# Editing a nanobody against a YbaK domain protein

The target is a YbaK/aminoacyl-tRNA synthetase-associated domain-containing protein from Bacillota.

Target sequence: MYIDPVCHTGRPSDQRIPQEEAVYDKLEELGIEFARVDHDHADTMEDCLKIESILGAKICKNLFLCNRQQTEFYLLMMPGDKPFKTKFLSAQLGCSRLSFADENHMRDYLSTIPGSVSALELLFDKENKVRLVIDRDLMNDEYISGHPGISTSTIRLKKEDLLKYVQAVGHEPTYIDLPDPRTMEE

Starting nanobody, numbered sequentially along the chain: QVQLVESGGGLVQAGASLRLSCAASGSITHDDEFIMGWYRQAPGKQRELVAAIDSEDDSTNYADSVKGRFTISRDRAKNMVYLQMNSLKPEDTAVYYCNFQRLTFYSMKTSWGQGTQVTVSS

Predicted structure:
């Protein structure tokens, strides 16, 4: 698994796929500075930790969920090291038990595939089919990471700039407080 | 990676029963929730959910078209998931795929089996 050892400032000089270019165009339009690490698709915690070390920011979980009827869709951002259970999110949102959304809806609404989704892909949700949900614990960090339309790059930007980005593309976050099962008393 | 192997497909007459099995192997060691299930794809159609079972509490989800006829279950010790298909109809004809969804460090990862053909003749 290859990881470029150089953390670059801003968009790459070579041509990328249309989805990646579109994210960079929006970031530049909004005047948002970001750092970037290019890498092969990362499947392991070890690979993610190497990317974090080069990037200088923690990588968060980005989970695409829906209700059982597949009529309501959510993108959840939460700390990467916090364990997740769908019932925790359902309880916080006050809705019936959620499930993970399938790849057809991910492709249709976010123009992405499993393993490549982040809040940056909300740019592609033109009909606002996806509700952004943020665990407040994620906002304790100065920087947030995301994928710029592709799984083989990871970027870092200030949390305020991520919020600027998602608002500019038509999404207001819902904030929640997910329990951390590692610290819960039985 | 999780590897999935389906079995149990075949040709049956309408009204018959069939049981699909899926064996999951590989790295299933995370504390996080995972979902196992079955999807199907008929010629010219999108792959659709048939049934799913949640690792946390064995809660199930079924497509409306199969409720009351199909039952999903699993064997936790063997990492097996089963789909009991009763009262089969010609419209159930499809390739049935086993599906495994788990959390990785970043997000959800989905694994698919190679599929098993189910054909229901009228």
């Amino acid at each position: 698994m290859y990881i470029d050892p150089v953390c670059h400032t801003g968009r790459p000089s070579d041509q990328r796929i249309p989805q990646e270019e579109a994210v960079y165009d929006k970031l530049e339009e909004l005047g948002i500075e970001f750092a970037r690490v290019d890498h092969d698709h990362a499947d392991t915690m070890e690979d993610c930790l190497k990317i974090e070390s080069i990037l200088g920011a923690k990588i968060c979980k980005n989970l695409f969920l829906c209700n059982r009827q597949q009529t309501e869709f959510y993108l959840l951002m939460m700390p990467g090291d916090k364990p997740f259970k769908t019932k925790f999110l359902s309880a916080q949102l006050g809705c019936s038990r959620l499930s993970f959304a399938d790849e057809n809806h991910m492709r249709d609404y976010l123009s992405t595939i499993p393993g490549s989704v982040s809040a940056l892909e909300l740019l592609f949700d033109k009909e606002n089919k996806v509700r952004l949900v943020i665990d407040r614990d994620l906002m304790n960090d100065e920087y947030i990471s995301g994928h710029p339309g592709i799984s083989t790059s990871t970027i870092r930007l200030k949390k305020e700039d991520l919020l600027k980005y998602v608002q500019a593309v038509g999404h207001e976050p819902t904030y929640i407080d997910l329990p951390d099962p590692r610290t819960m008393e039985e | 990676q999780v590897q999935l192997v389906e079995s149990g497909g075949g040709l049956v007459q309408a009204g018959a029963s069939l049981r699909l099995s899926c064996a999951a192997s590989g790295s299933i060691t995370h504390d996080d929730e995972f979902i196992m299930g079955w999807y199907r794809q008929a010629p010219g159609k999108q792959r659709e959910l048939v049934a799913a079972i949640d690792s946390e509490d064995d809660s199930t989800n079924y497509a409306d078209s199969v409720k009351g006829r199909f039952t999903i279950s699993r064997d936790r010790a063997k990492n097996m998931v089963y789909l009991q298909m009763n009262s089969l109809k010609p419209e159930d004809t499809a390739v049935y795929y086993c599906n495994f969804q788990r959390l990785t460090f970043y997000s959800m990862k989905t694994s698919w089996g190679q599929g098993t053909q189910v054909t229901v003749s009228s």

Every structure and binding change here is a computational prediction, with no measurement to confirm it.

## 1. Does binding survive F105G and Y106G intact?

Result: Yes, and it is predicted to improve, making this the working design.

Both CDR3 rings rested on the target's Cys48, with Phe105 also against its Met45 and Tyr106 against its Ile59. Gly106 keeps the backbone hydrogen bond to target Asn62, which needs no side chain. The binder shifts, and its Asp32 gains a salt bridge to target Lys61. Shedding bulk may let the loops settle better.

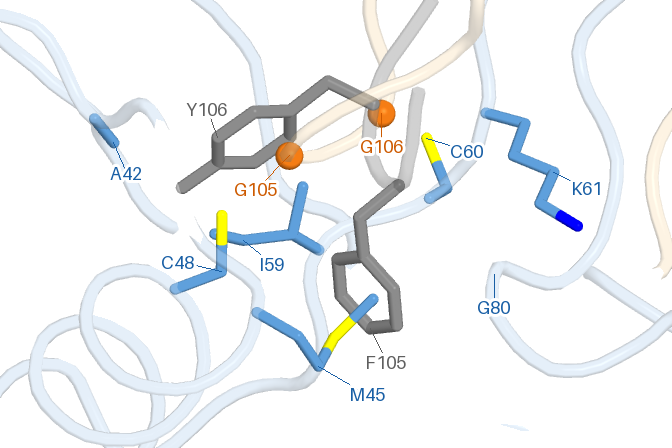
F105G and Y106G near target Met45, Cys48 and Ile59, with old side chains gray, new ones orange and target residues blue. Throughout, dashed lines are the polar contacts of just the one model drawn; the text counts only contacts that most of the models share.

## 2. Suppose we swap in E33Y, L103R, T104G and G105S. Is that an upgrade?

Result: No, a large predicted downgrade.

No reliable binding arrangement emerges. In CDR1, Glu33 had hydrogen-bonded to the target's Thr86 and paired with its Arg97. In CDR3, Leu103 lay against target Lys61 and Leu63, and Thr104 against target Asp43. Arginine beside a lysine could be costly, but the four edits cannot be separated.

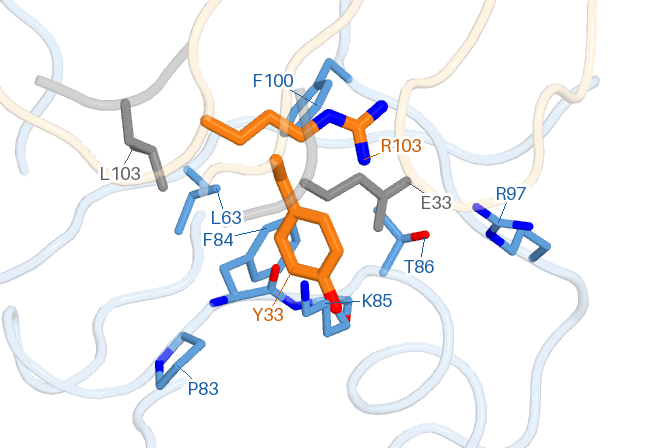
E33Y and L103R, laid onto the earlier pose, near target Leu63, Phe84, Thr86 and Arg97.

## 3. Quick check on G105E and S107F: gain, loss or wash?

Result: A heavy predicted loss.

The model cannot place this variant with confidence. Phenylalanine cannot make the hydrogen bond from Ser107 to the target's His147, and glutamate brings charge where Gly105 grazed its Cys48 and Ile59. Either might disrupt CDR3.

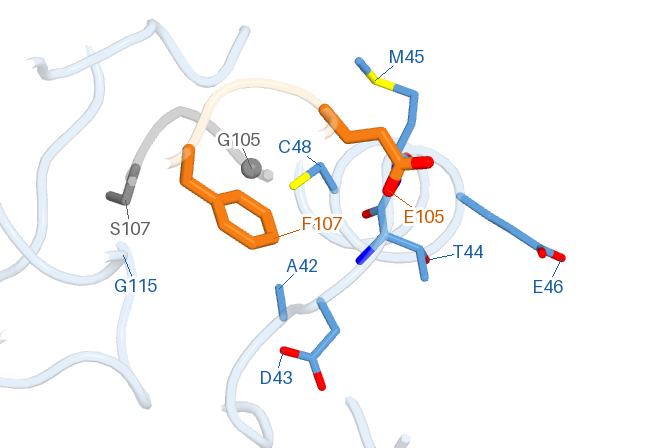
S107F and G105E near target Asp43, Met45, Cys48 and Gly115.

## 4. Does binding come through D31Y and K109Y intact?

Result: No, it is predicted to weaken sharply.

Asp31 in CDR1 touched the target's Pro83 and made a backbone hydrogen bond to its Lys85. Lys109 in CDR3 bonded to the backbone of target Ala42. With no trustworthy pose for the two tyrosines, contacts cannot explain the drop.

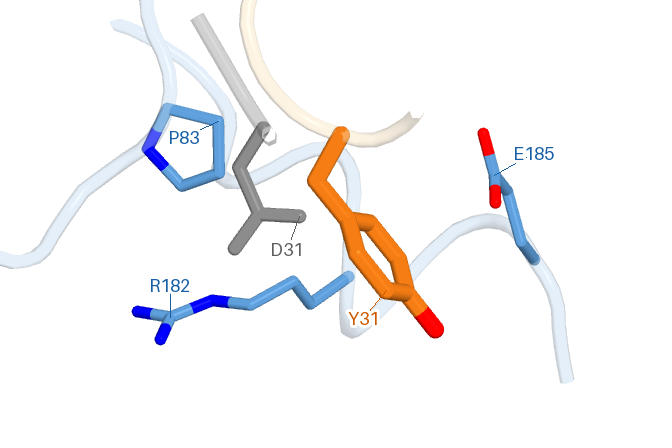
D31Y near target Pro83, Arg182 and Glu185.

## 5. Would swapping in D31E and G105N be an upgrade?

Result: No, the prediction is a steep downgrade.

Again the placement is uncertain. Glutamate keeps Asp31's charge near the target's Pro83 and Lys85, while asparagine adds a polar group near its Cys48 and Ile59. Losing glycine's flexibility looks the likelier problem, though that is an inference.

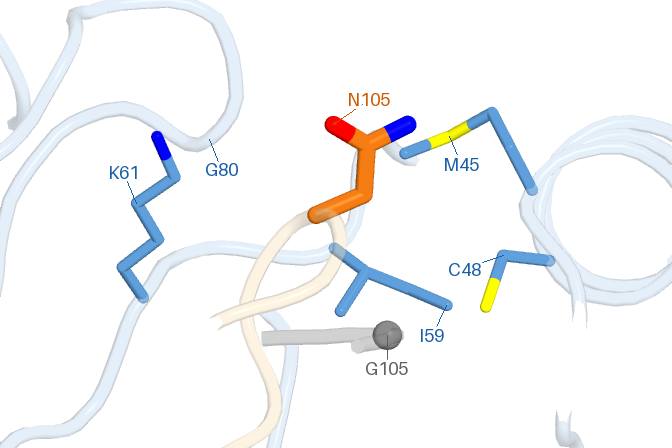
G105N, laid onto the earlier pose, near target Met45, Cys48 and Ile59.

## 6. E33L, D54Y, G105L and T110P: gain, loss or wash?

Result: A predicted loss.

The binder docks differently. Leu33 lies against the target's Lys61, Leu63 and Phe84, Tyr54 in CDR2 against its Phe100, and Leu105 against its Met45 and Cys48. Pro110 finds no lasting partner. The new packing apparently fails to repay the loss of both edited acids' salt bridges to target Arg97.

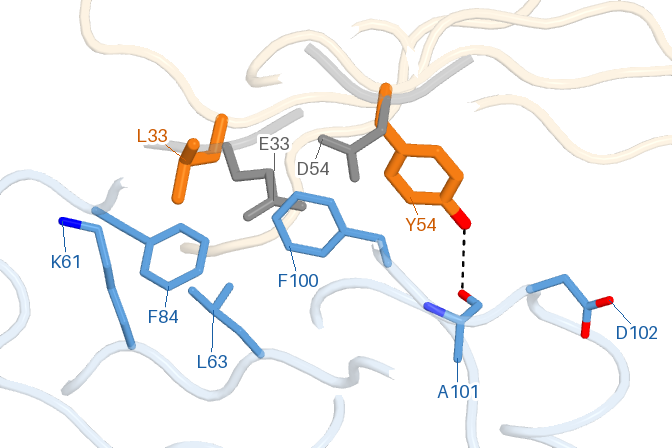
E33L and D54Y, with the old binder laid onto the new pose, near target Lys61, Leu63, Phe84 and Phe100.

## 7. Does binding survive S107Q and M108Q intact?

Result: Yes, and the prediction improves. Both edits join the working design.

Gln107 trades serine's bond to the target's His147 for hydrogen bonds to the backbone of its Gly115, Ser116 and Val117. Gln108 keeps methionine's contact with target Phe100, adds Leu63, Phe64 and Met106 there, and bonds to the Phe64 backbone. Glutamine plausibly suits both CDR3 sites because its stem can pack while its amide reaches exposed backbone.

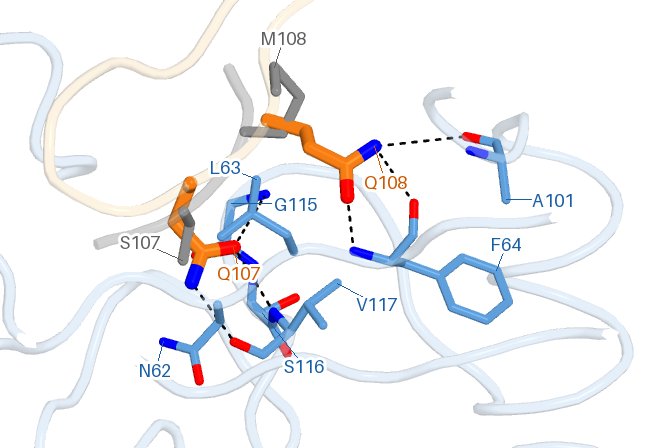
S107Q and M108Q near target Phe64, Gly115, Ser116 and Val117.

## 8. Suppose we try L103F and Q108M. Is that an upgrade?

Result: No, a major predicted downgrade.

Phe103 touches the target's Leu63, Phe84 and Phe100, as leucine did, but loses its Lys61. Met108 retains only target Phe100, giving up the Phe64 backbone bond and the surrounding packing. This supports a role for the amide, although the larger ring at 103 may share the blame.

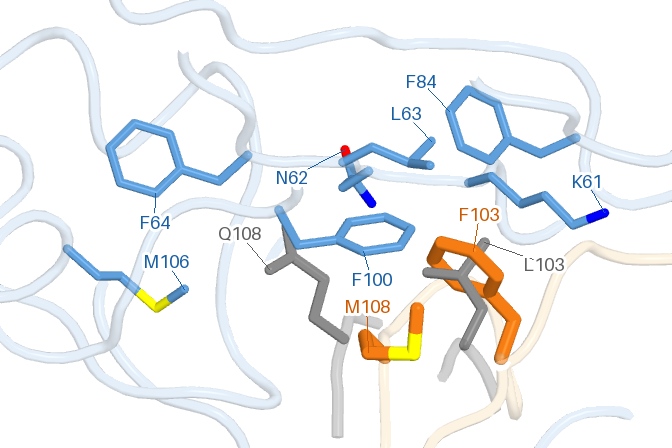
L103F and Q108M near target Leu63, Phe64, Phe84 and Phe100.

## 9. Quick check on E33Y and G106E: gain, loss or wash?

Result: A loss, by prediction.

Tyr33 packs against the target's Phe84, Thr86 and Phe100, but drops glutamate's hydrogen bonds and its salt bridge to target Arg97. Glu106 gains packing around target Ile59, yet loses the Asn62 backbone bond and approaches the like-charged target Glu52. Both edits seem to trade good polar geometry for bulk.

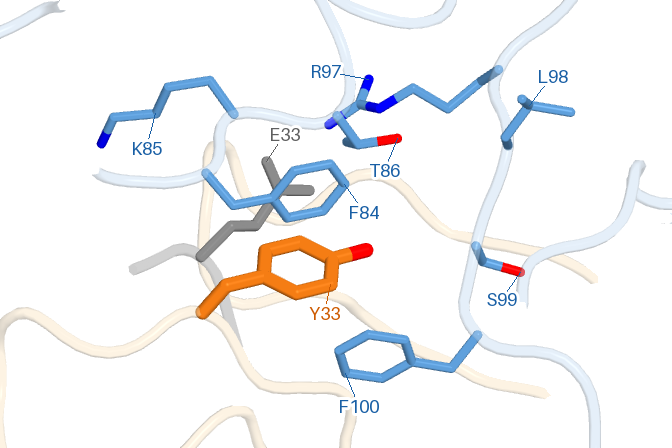
E33Y near target Phe84, Thr86, Arg97 and Phe100.

## 10. Does binding hold up under E33T, I35E, Q101K and K109Y?

Result: Yes, and it is predicted to strengthen. All four carry forward.

Thr33 gives up the salt bridge to target Arg97 but bonds to the backbone of the target's Phe84 and Thr86. Glu35 keeps isoleucine's packing on target Phe100 and adds a bond to its backbone. Lys101 also stays on that ring and forms a salt bridge with target Asp102.

Tyr109 exchanges a salt bridge to the target's Asp43 for packing across its His41, Asp43, Pro114 and Gly115. Since K109Y is tolerated here, suspicion for step 4 shifts toward D31Y.

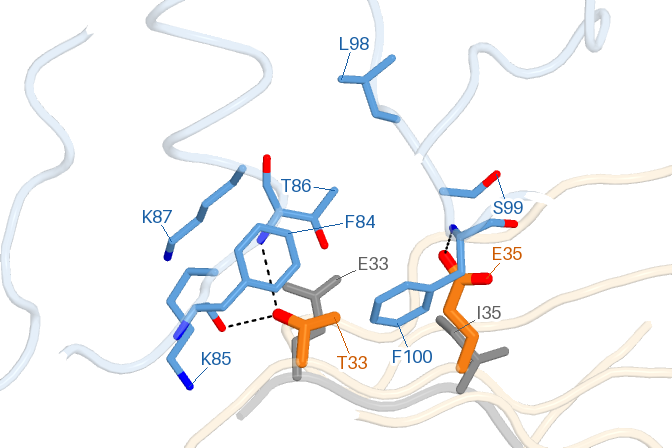
E33T and I35E near target Phe84, Thr86, Ser99 and Phe100.

## 11. Would D57N, S59Y, G105P and Y109E make an upgrade?

Result: No, a severe predicted downgrade.

In CDR2, Asn57 reduces a salt bridge with the target's Arg97 to a hydrogen bond, while Tyr59 leans on that arginine. Pro105 meets target Thr44 and Met45 but probably stiffens CDR3. Glu109 loses nearly all of tyrosine's packing, perhaps partly because target Asp43 repels it.

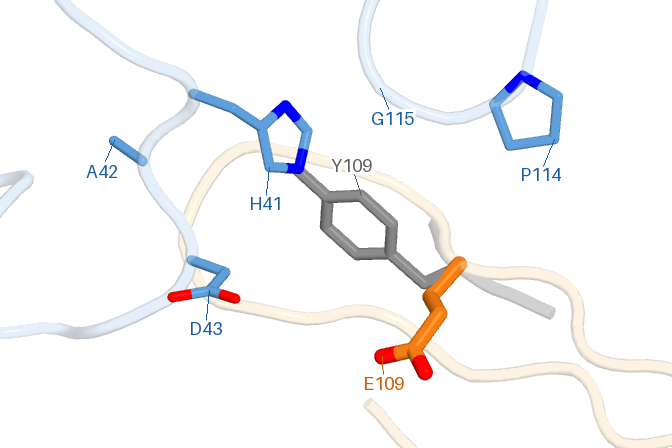
Y109E near target His41, Asp43, Pro114 and Gly115.

## 12. S59Y and Y109H: gain, loss or wash?

Result: A predicted wash, so the working design stays.

Tyr59 packs on the target's Arg97, which serine only brushed, and binder Asp64 gains a salt bridge to target Arg68. His109 just grazes target His41 and Asp43, where tyrosine lay snugly. Gains and losses may cancel, or neither may matter much.

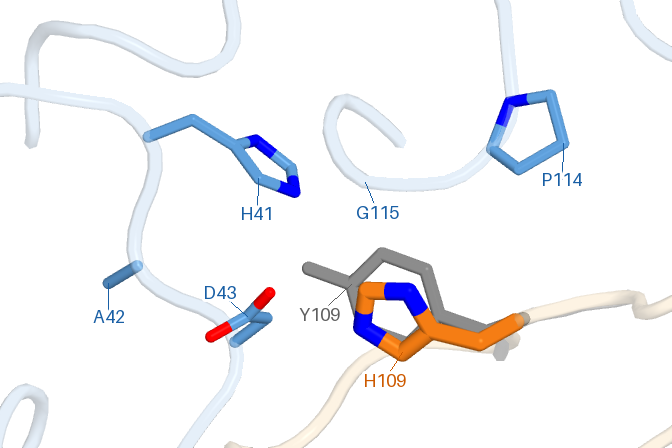
Y109H near target His41, Asp43, Pro114 and Gly115.

## 13. Does binding survive D32E, D54W, G105S and G106H intact?

Result: No, it is expected to weaken greatly.

Although only one carbon longer, Glu32 loses Asp32's hold on the target's Lys61 and Phe84. Trp54 replaces a salt bridge to target Arg97 with packing. Ser105 touches target Thr44 and Met45, and His106 reaches target Cys48, Ile59 and His147. Binder residues 31 and 33 also lose backbone bonds, so a loosened CDR1 may outweigh the additions.

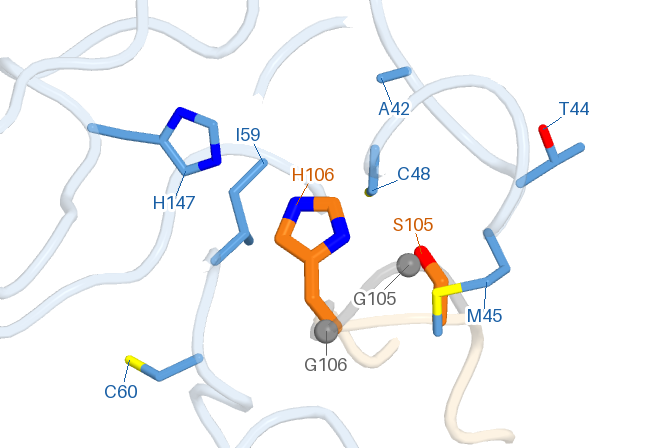
G105S and G106H near target Met45, Cys48, Ile59 and His147.

## 14. Suppose we swap in F34K and D54N. Is that an upgrade?

Result: No, a large downgrade in predicted binding.

Asn54 forfeits the salt bridge and only skims the target's Arg97. Phe34 scarcely met target Phe100, and Lys34 has no steady partner. Yet binder Asp32 loses its bonds to target Lys61 and Phe84, hinting that Phe34 supports the shape of CDR1.

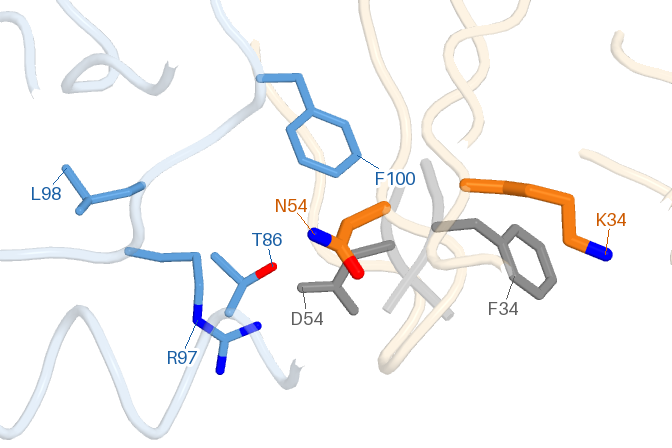
D54N and F34K near target Thr86, Arg97, Leu98 and Phe100.

## 15. Quick check on D31E, D54Q, L103V and T104L: gain, loss or wash?

Result: A predicted gain, and the new working design.

Gln54 also gives up the salt bridge but, longer than asparagine, hydrogen-bonds to the target's Arg97 and Leu98 backbone and packs on its Thr86. Val103 stays on target Leu63 and Phe100, exchanging Phe84 for Lys61. Leu104 rests on target Asp43, which threonine hardly reached. Glu31 keeps aspartate's contacts, pointing toward G105N as the trouble in step 5. No single edit can claim the gain.

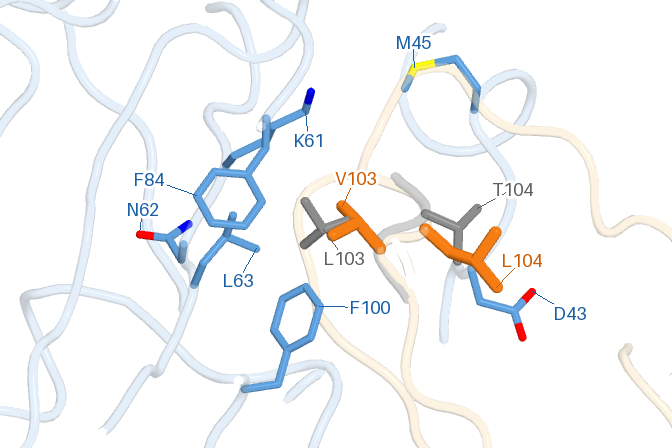
L103V and T104L near target Asp43, Lys61, Leu63 and Phe100.

## 16. Does binding survive E56Q and T110H intact?

Result: Yes, it is predicted to be about the same, and the working design stays.

Gln56 loses glutamate's hydrogen bonds to the target's Thr86 and Lys87 and the salt bridge to its Arg97. His110 keeps threonine's bond to target Glu103 and adds packing on the target's Asp102 and Pro114. Binder Thr33 also regains bonds to the target backbone, which may help compensate.

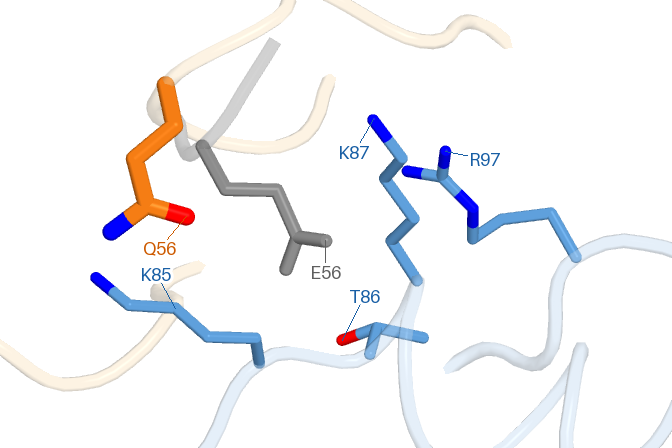
E56Q near target Lys85, Thr86, Lys87 and Arg97.

## What this target wants

The best design comes from step 15 and combines the edits of steps 1, 7, 10 and 15. Its predicted binding is far better than the start's, with a confidently modelled interface.

Final sequence: QVQLVESGGGLVQAGASLRLSCAASGSITHEDTFEMGWYRQAPGKQRELVAAIQSEDDSTNYADSVKGRFTISRDRAKNMVYLQMNSLKPEDTAVYYCNFKRVLGGQQYTSWGQGTQVTVSS

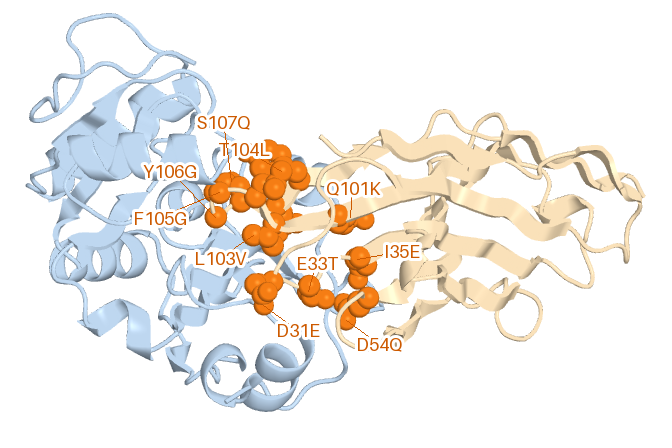
The final complex, with the target pale blue, the binder pale orange and side chains that differ from the start as orange spheres.

The predictions favor a CDR3 that bonds to the target's backbone: Gly106 to target Asn62, Gln107 to the target's Gly115–Val117 loop, and Gln108 to target Phe64. Around these, they favor a modest hydrophobic side chain at 103 against target Leu63 and Phe100, lysine at 101 facing target Asp102, and tyrosine at 109, though histidine there is tolerated alongside Tyr59.

In CDR1, they favor an acid at 31, Asp32 paired with target Lys61, a compact Thr33 against target Phe84, Phe34 left in place, and Glu35 near target Ser99. In CDR2, they favor surrounding target Arg97 with Asp57 and a polar residue that can bond to it from position 54, such as glutamine.

Variants that replace the glycines at 105 or 106, or put large rings at 31, 33, 54, 103 or 107, all fare worse in the predictions. Every edit came with others, so these are patterns rather than isolated effects. Overall, the models favor keeping backbone hydrogen bonds over adding bulk.